# Mutating a minibinder against a DUF1801 domain-containing protein

The target was a DUF1801 domain-containing protein from Actinomycetes, or possibly one domain of it.

Target sequence: MGDVTEYYATLPADVRELFDGMRRRALELVPDAVEGRSYGMPALLYRGKGLLSTMQAKTHLAVYPFSGTVVGQVADRLPGFSLSSGTIRFSVDHPLPAEVVDDLIELRVREIDGA

Its binding site was formed mainly by strands and loops. Tyr39, Met41, Tyr64 and Phe66 offered a largely hydrophobic surface, the loop from Ser84 to Thr87 offered hydrogen-bonding groups, and Arg37 and Arg89 supplied positive charge. The starting design, a 70-residue minibinder, faced this site with its second and third helices.

Starting sequence: SLEAFLRLFEAEFPASDRGREIIVELKEIKAGPDPEERERKLSVAKSIIEEFFEEEGEDFEAFMERVRRQ

This is the structural model for those sequences.
Amino acid sequence: MGDVTEYYATLPADVRELFDGMRRRALELVPDAVEGRSYGMPALLYRGKGLLSTMQAKTHLAVYPFSGTVVGQVADRLPGFSLSSGTIRFSVDHPLPAEVVDDLIELRVREIDGA
Amino acid sequence: SLEAFLRLFEAEFPASDRGREIIVELKEIKAGPDPEERERKLSVAKSIIEEFFEEEGEDFEAFMERVRRQ
């Protein structure tokens, strides 16, 4: 059982469902991604690099695209969300727009492939 | 400095599995050969560490002030 799968199994049903949707989309867009760990977090990895991690915190949910450049490229489409150089916070009641999630994944793939 | 951060961080979170994995990642970043890549990775790491401090109930900015005084 993969690290992401094991972690998601510990989550409340509503959070798990939301994260499962994001993981499914990531694997559709990036079939070569595999489950692993990065920075002590369960994460999807692409070519050995962090592609996407989603974690439940005490007061919010967080997605980690492993790139401040990628966060910056989508920031203007995320008004009302808390952003930092490697973290985007959200919640079950205020999820990220699906098209922004797609772009996070695709931009990170391009970054990894162009490096 | 990253050296001062690592020394204080290791002293403050010696029993944390997550903290140990963060230390490993920071040491790998420090050892990396490309200064621009190190800075990009440290910026991401800082964001992740801020989330870790919040989850631990610890004050990240107070900790960083202590690091700066080293």
């Amino acid at each position: 059982m993969g690290d992401v799968t094991e972690y998601y199994a510990t989550l409340p049903a509503d959070v798990r469902e939301l994260f499962d949707g994001m993981r499914r989309r990531a694997l559709e867009l990036v079939p070569d991604a595999v489950e692993g760990r990065s920075y002590g977090m369960p994460a999807l990895l692409y070519r050995g690099k962090g592609l996407l991690s989603t974690m439940q915190a005490k007061t919010h949910l967080a997605v980690y695209p492993f790139s401040g450049t990628v966060v910056g490229q989508v920031a203007d489409r995320l008004p009302g969300f808390s952003l930092s150089s490697g973290t985007i916070r959200f919640s079950v009641d205020h999820p990220l727009p699906a098209e922004v999630v797609d772009d996070l994944i695709e931009l990170r793939v391009r970054e990894i492939d162009g490096a | 400095s990253l050296e001062a951060f690592l020394r204080l961080f290791e002293a403050e979170f010696p029993a944390s599995d997550r903290g140990r994995e963060i230390i490993v990642e920071l040491k790998e970043i420090k050892a990396g050969p490309d200064p621009e890549e190190r800075e990009r990775k440290l910026s991401v790491a800082k964001s992740i560490i801020e989330e870790f401090f919040e989850e631990e109930g610890e004050d990240f900015e107070a900790f960083m002030e202590r690091v700066r005084r080293q």

Each trial mutated the current lead, the best design up to that point. All structures and binding outcomes were computed predictions, not measurements.

## Trial 1: Glu25→Asp and Glu55→Gly

Due to Glu25→Asp and Glu55→Gly, the predicted interaction was reinforced. On helix 2, the shorter Asp25 still touched target Tyr39 and hydrogen-bonded to its backbone. On helix 3, Gly55 gave up contacts with target Ala57 and Lys58. Binder Glu21, Ile22 and Ile48 gained packing against target Arg37, Tyr39 and Phe66, respectively, suggesting a closer fit, although neither mutation could be credited alone. Both were carried forward.

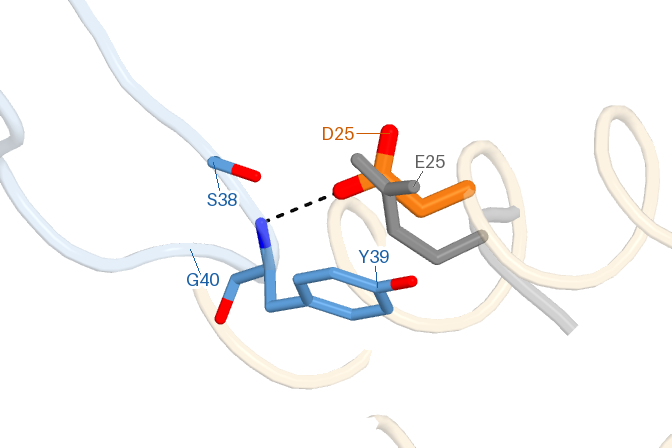
Glu25→Asp beside target Ser38, Tyr39 and Gly40, with the old side chain gray, the new one orange and target residues blue. In every panel, a dashed line is a polar contact in that particular model; the text goes by what most predictions agree on, which may be fewer bonds.

## Trial 2: Ala45→Trp and Glu54→Thr

The computed binding outcome for Ala45→Trp and Glu54→Thr, compared with the current lead, was a large loss. On helix 3, Ala45 had rested against target Tyr39, and Glu54 had formed a salt bridge with target Arg89. The variant could not be placed reliably on the target. Crowding by tryptophan, loss of the charge pair, or both may have been responsible.

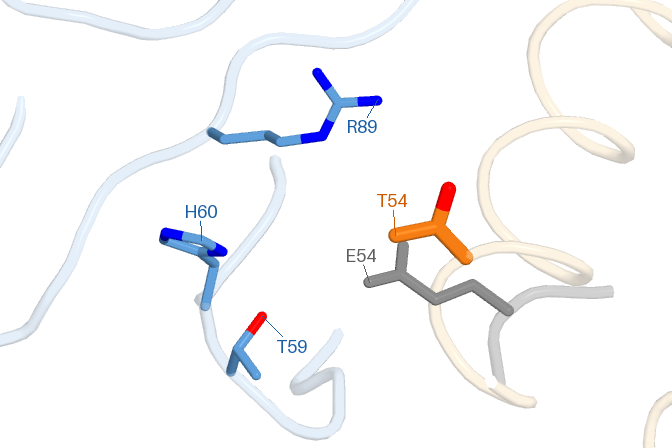
Glu54→Thr with target Thr59, His60 and Arg89.

## Trial 3: Arg18→Met

Arg18→Met was predicted to leave the binder holding the target far less tightly. Arg18, on helix 2, had lain against target Gly40 and Met41 and hydrogen-bonded to the Tyr39 backbone. Methionine's side chain cannot donate that bond, but without a dependable model of the new complex, the cost of losing a polar, charged tip remained an inference.

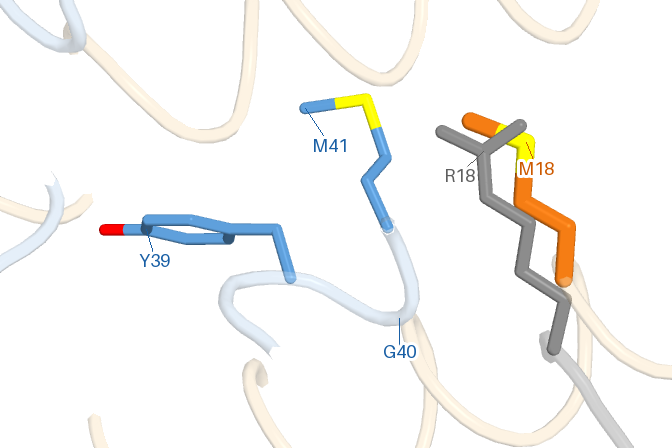
Arg18→Met with target Tyr39, Gly40 and Met41.

## Trial 4: Ile29→Met and Ser47→Lys

Predicted affinity for the variant with Ile29→Met and Ser47→Lys fell sharply. Ile29, on helix 2, had touched target Tyr39, while Ser47, on helix 3, had hydrogen-bonded to target Ser84, Gly86 and Thr87. No convincing bound arrangement emerged. Lysine may have been too long to fit against that loop, although the methionine could also have contributed.

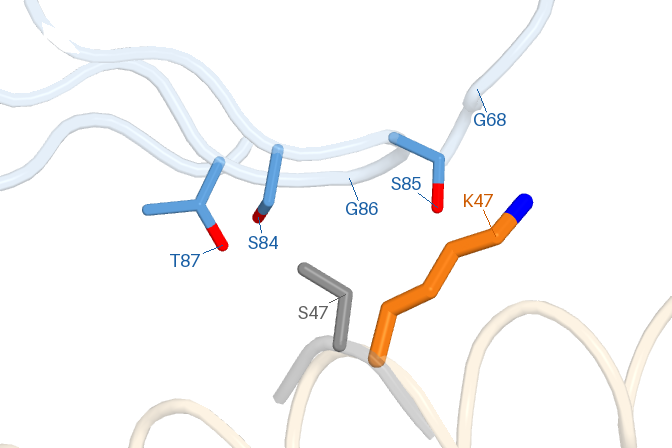
Ser47→Lys with target Gly68 and Ser84 through Thr87.

## Trial 5: Ile22→Val

Due to Ile22→Val, the modelled interaction was severely undermined. Ile22, on helix 2, had been one of several residues surrounding target Tyr39. Valine, one carbon smaller, may not have reached the tyrosine, but the variant's placement was too uncertain to explain so large an effect.

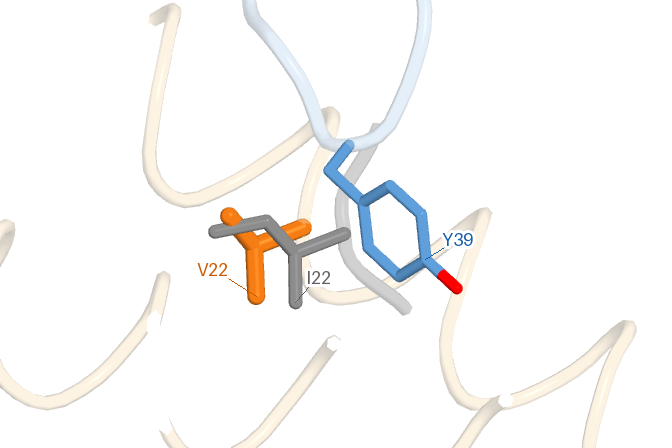
Ile22→Val with target Tyr39.

## Trial 6: Ala45→Ser and Glu54→Ala

Against the current lead, the predicted binding outcome for Ala45→Ser and Glu54→Ala was a large loss. No reliable complex was obtained. Serine put a polar hydroxyl where alanine had met target Tyr39, and Ala54 lacked the charge to pair with target Arg89. As in trial 2, the two positions changed together, so their effects could not be separated.

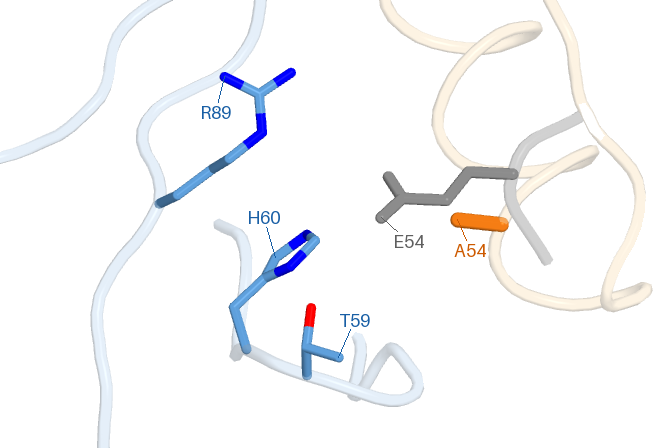
Glu54→Ala with target Thr59, His60 and Arg89.

## Trial 7: Glu21→Asn

In the prediction, Glu21→Asn left the binder attached much less tightly. On helix 2, neutral Asn21 still touched target Gly40 but lost the salt bridge and packing with target Arg37. Binder Arg18 lost its contacts with target Tyr39 and Gly40. Binder Ile22 also left Tyr39, while binder Lys41 and Val44 gained contacts with it, suggesting an unfavorable rearrangement around the tyrosine.

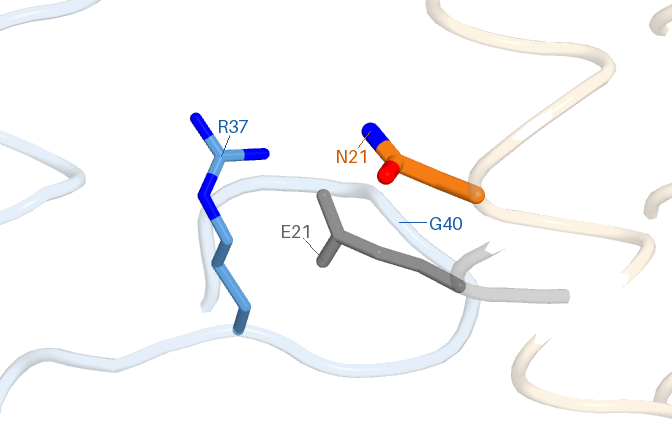
Glu21→Asn with target Arg37 and Gly40.

## Trial 8: Glu21→Trp and Ile48→Trp

Predicted affinity for the variant with Glu21→Trp and Ile48→Trp went down steeply. Ile48, on helix 3, had nestled among target Tyr39, Met41, Tyr64 and Phe66, and Glu21 had paired with target Arg37. The variant had no well-defined binding position. Tryptophan may have overfilled the hydrophobic patch, but neither mutation was tested alone.

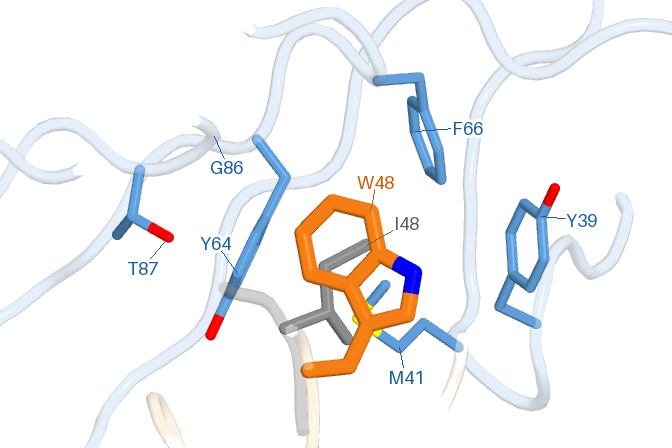
Ile48→Trp with target Tyr39, Met41, Tyr64 and Phe66.

## Trial 9: Glu51→Asn

Due to Glu51→Asn, the computed interaction was greatly weakened. Glu51, on helix 3, had lain across target Tyr64 and Thr87, hydrogen-bonding to His60 and forming a salt bridge with Arg89. The new contacts could not be established, but asparagine probably lacked the reach and charge for this role.

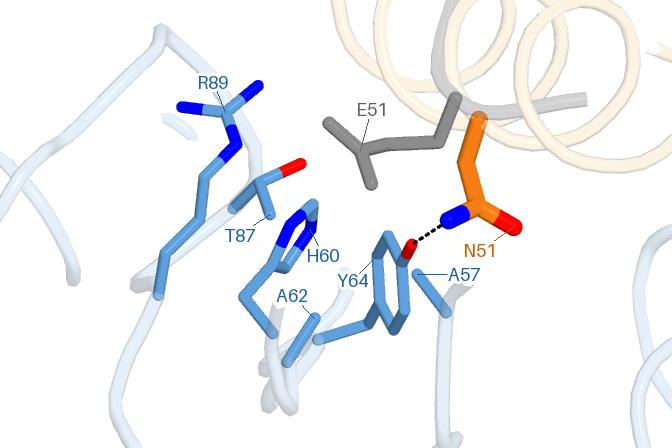
Glu51→Asn with target His60, Tyr64, Thr87 and Arg89.

## Trial 10: Glu21→Gly

The predicted binding outcome for Glu21→Gly, with the current lead as the point of comparison, was a gain. Gly21 only grazed target Tyr39 and Gly40. The salt bridge to target Arg37 disappeared, as did the hydrogen bond from binder Arg18 to the Tyr39 backbone. These losses did not explain the improvement, but they suggested that the missing salt bridge alone had not caused the result with asparagine. Gly21 was carried forward.

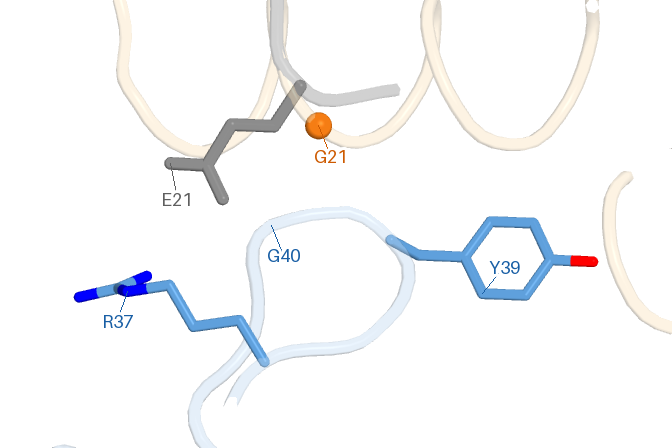
Glu21→Gly with target Arg37, Tyr39 and Gly40.

## Trial 11: Leu2→Ile and Ser47→Asp

Leu2→Ile and Ser47→Asp were predicted to leave the binder far less tightly bound. Position 2, on helix 1, had no persistent contact with the target in either form. Asp47 hydrogen-bonded to target Ser85 and Gly86 but lost serine's bonds to Ser84 and Thr87. A carboxylate may have suited this loop less well than a hydroxyl, which can both donate and accept hydrogen bonds, although an indirect effect of Ile2 remained possible.

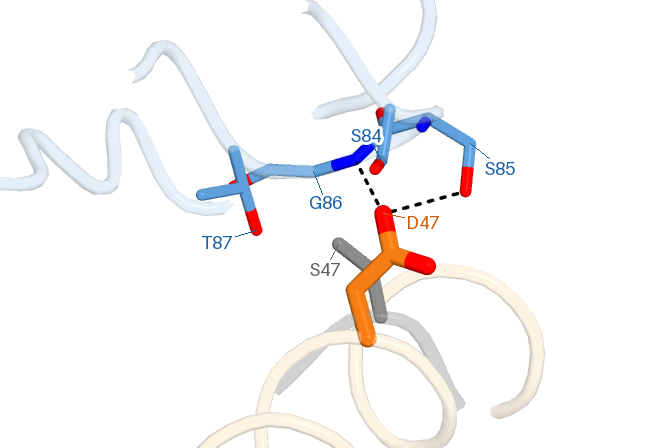
Ser47→Asp with target Ser84 through Thr87.

## Trial 12: Gly57→Asp

Predicted affinity for the Gly57→Asp variant dropped sharply. Neither residue at this binder loop position engaged the target consistently, though binder Arg18 lost its contact with target Gly40. The contacts explained little; the loop may have needed glycine's backbone flexibility.

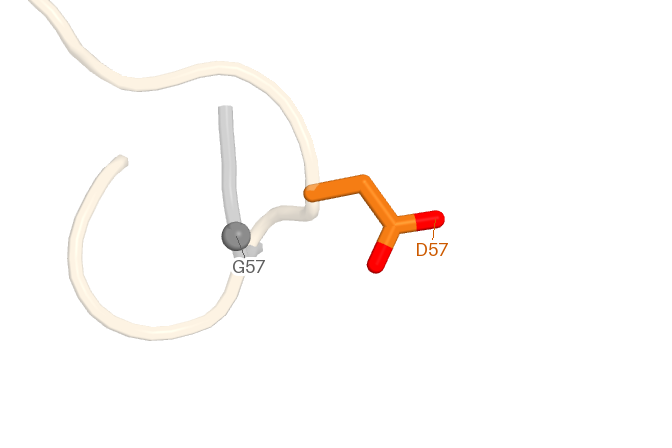
Gly57→Asp, with no target residue near enough to be drawn.

## Trial 13: Gly21→Leu

Due to Gly21→Leu, the predicted interaction was strongly undermined. Leucine settled against target Gly40, which glycine had only brushed, so the contacts did not account for the loss. A hydrophobic side chain here apparently offered no advantage over having none.

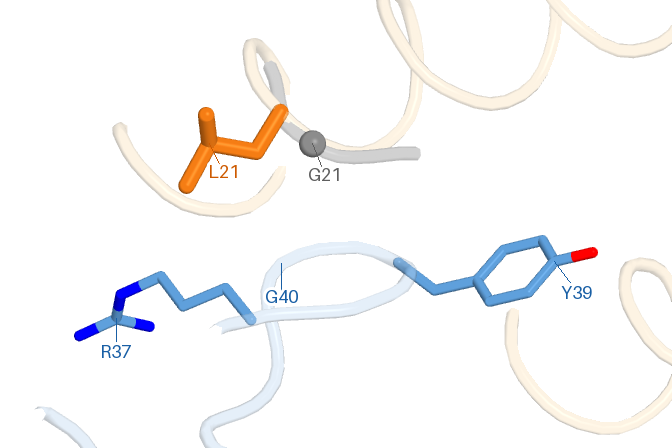
Gly21→Leu with target Arg37, Tyr39 and Gly40.

## Trial 14: Asp25→Glu and Ser47→Glu

Relative to the current lead, the computed binding outcome for Asp25→Glu and Ser47→Glu was a large loss. Glu25 still touched target Tyr39 but no longer bonded to its backbone. Glu47 hydrogen-bonded to target Ser84 and Ser85 while losing the bonds to Gly86 and Thr87, and binder Ser43 lost its bonds to target Ser85. The longer side chain may have disturbed the fit along this loop, though its effect was not isolated.

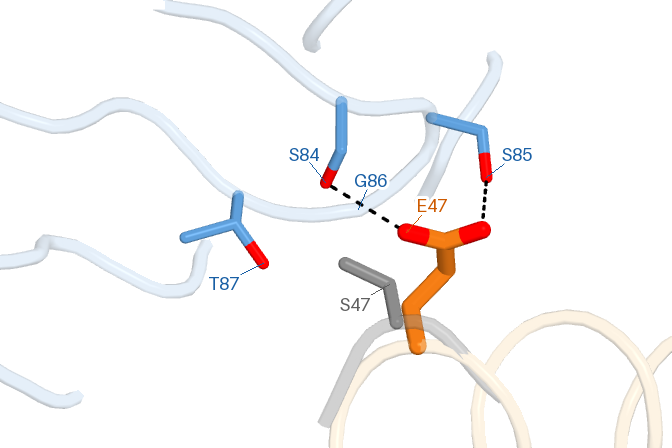
Ser47→Glu with target Ser84 through Thr87.

## Trial 15: Glu51→Ser

As modelled, Glu51→Ser left the binder gripping the target much less tightly. Ser51 touched and hydrogen-bonded to target Tyr64 but lost the contacts with His60, Thr87 and Arg89. Binder Ser47 also lost its bond to the target Thr87 backbone. Together with trial 9, this pointed to a need for a long, acidic side chain at position 51.

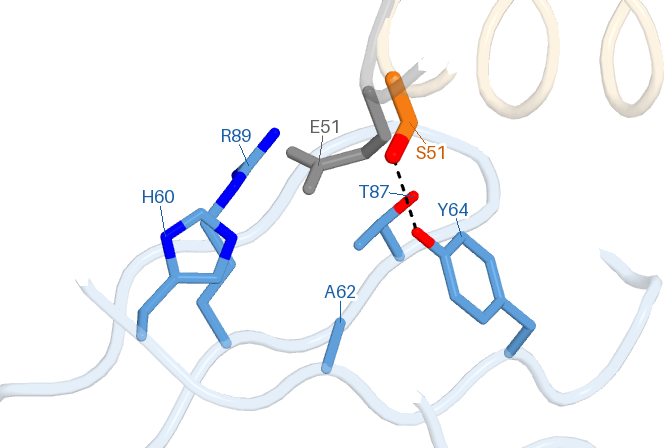
Glu51→Ser with target His60, Tyr64, Thr87 and Arg89.

## Trial 16: Asp25→Glu and Ile29→Val

Predicted affinity for the variant with Asp25→Glu and Ile29→Val stayed about the same. Glu25 remained against target Tyr39 without the backbone hydrogen bond. Binder Val29 and Ile22 no longer met that tyrosine consistently, and binder Arg18 lost contact with target Gly40. Why these losses were tolerated was unclear, but the result made Glu47 the likelier cause of the decline in trial 14. The current lead was retained.

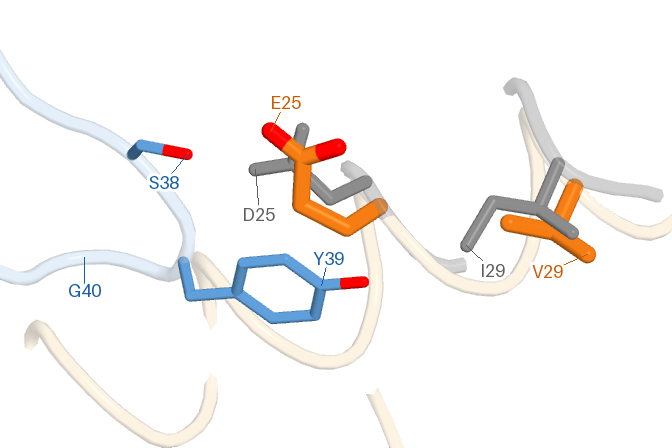
Asp25→Glu and Ile29→Val with target Ser38, Tyr39 and Gly40.

## Trial 17: Val44→Gln

Due to Val44→Gln, the modelled interaction was severely undermined. Val44, on helix 3, had sat against target Phe66 and Ser67, whereas glutamine touched only Ser67. Binder Ser43 lost its hydrogen bonds to target Ser85, and binder Glu54 lost its salt bridge to target Arg89. Replacing a compact hydrophobic group with a longer polar one may have shifted the helix.

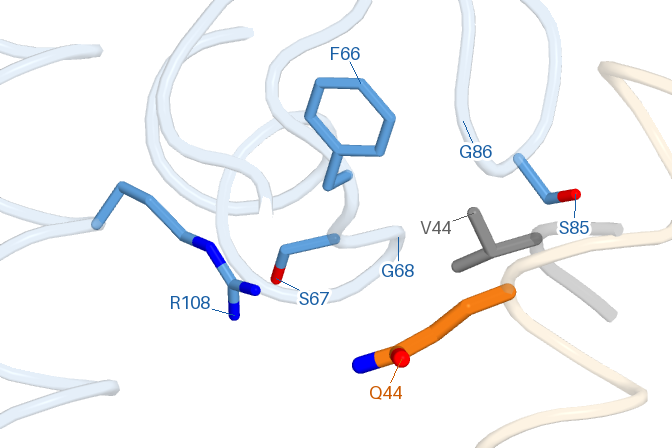
Val44→Gln with target Phe66, Ser67, Gly68 and Ser85.

## The final design and the target's preferences

The best design was that of trial 10, carrying Glu21→Gly, Glu25→Asp and Glu55→Gly. It was predicted to bind better than the starting design, and its interface was modelled with confidence.

Final sequence: SLEAFLRLFEAEFPASDRGRGIIVDLKEIKAGPDPEERERKLSVAKSIIEEFFEGEGEDFEAFMERVRRQ

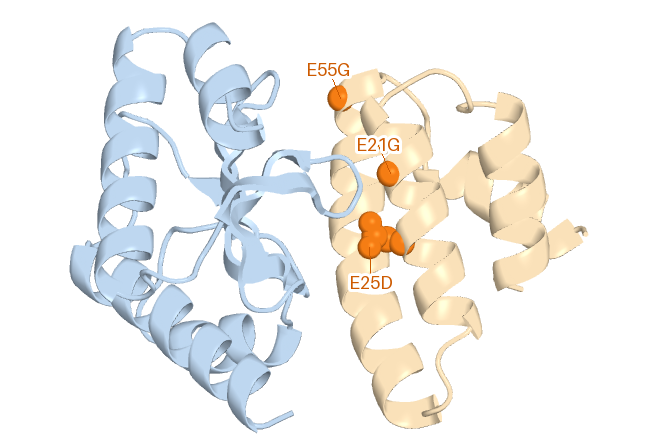
The whole final complex, with the target pale blue, the binder pale orange and the side chains that differ from the start as orange spheres.

On binder helix 3, the predictions favored a small hydroxyl side chain, Ser47, against the target loop from Ser84 to Thr87, and a long acidic one, Glu51, reaching target His60 and Arg89. They favored compact, hydrophobic Val44 against target Phe66, with binder Ser43 bonding to target Ser85 nearby. Small Ala45, aliphatic Ile48 and acidic Glu54 also appeared worth keeping, although the evidence for these, as for Ser47, came only from paired mutations.

On helix 2, the predictions favored Arg18 and Ile22 around target Tyr39 to Met41, with glycine at position 21. Positions 25 and 29 tolerated a pair of conservative changes. The computed results argued against large or charged residues at binder position 47, tryptophan at 45 or 48, short neutral residues at 51, glutamine at 44, asparagine or leucine at 21, and aspartate in place of the loop residue Gly57.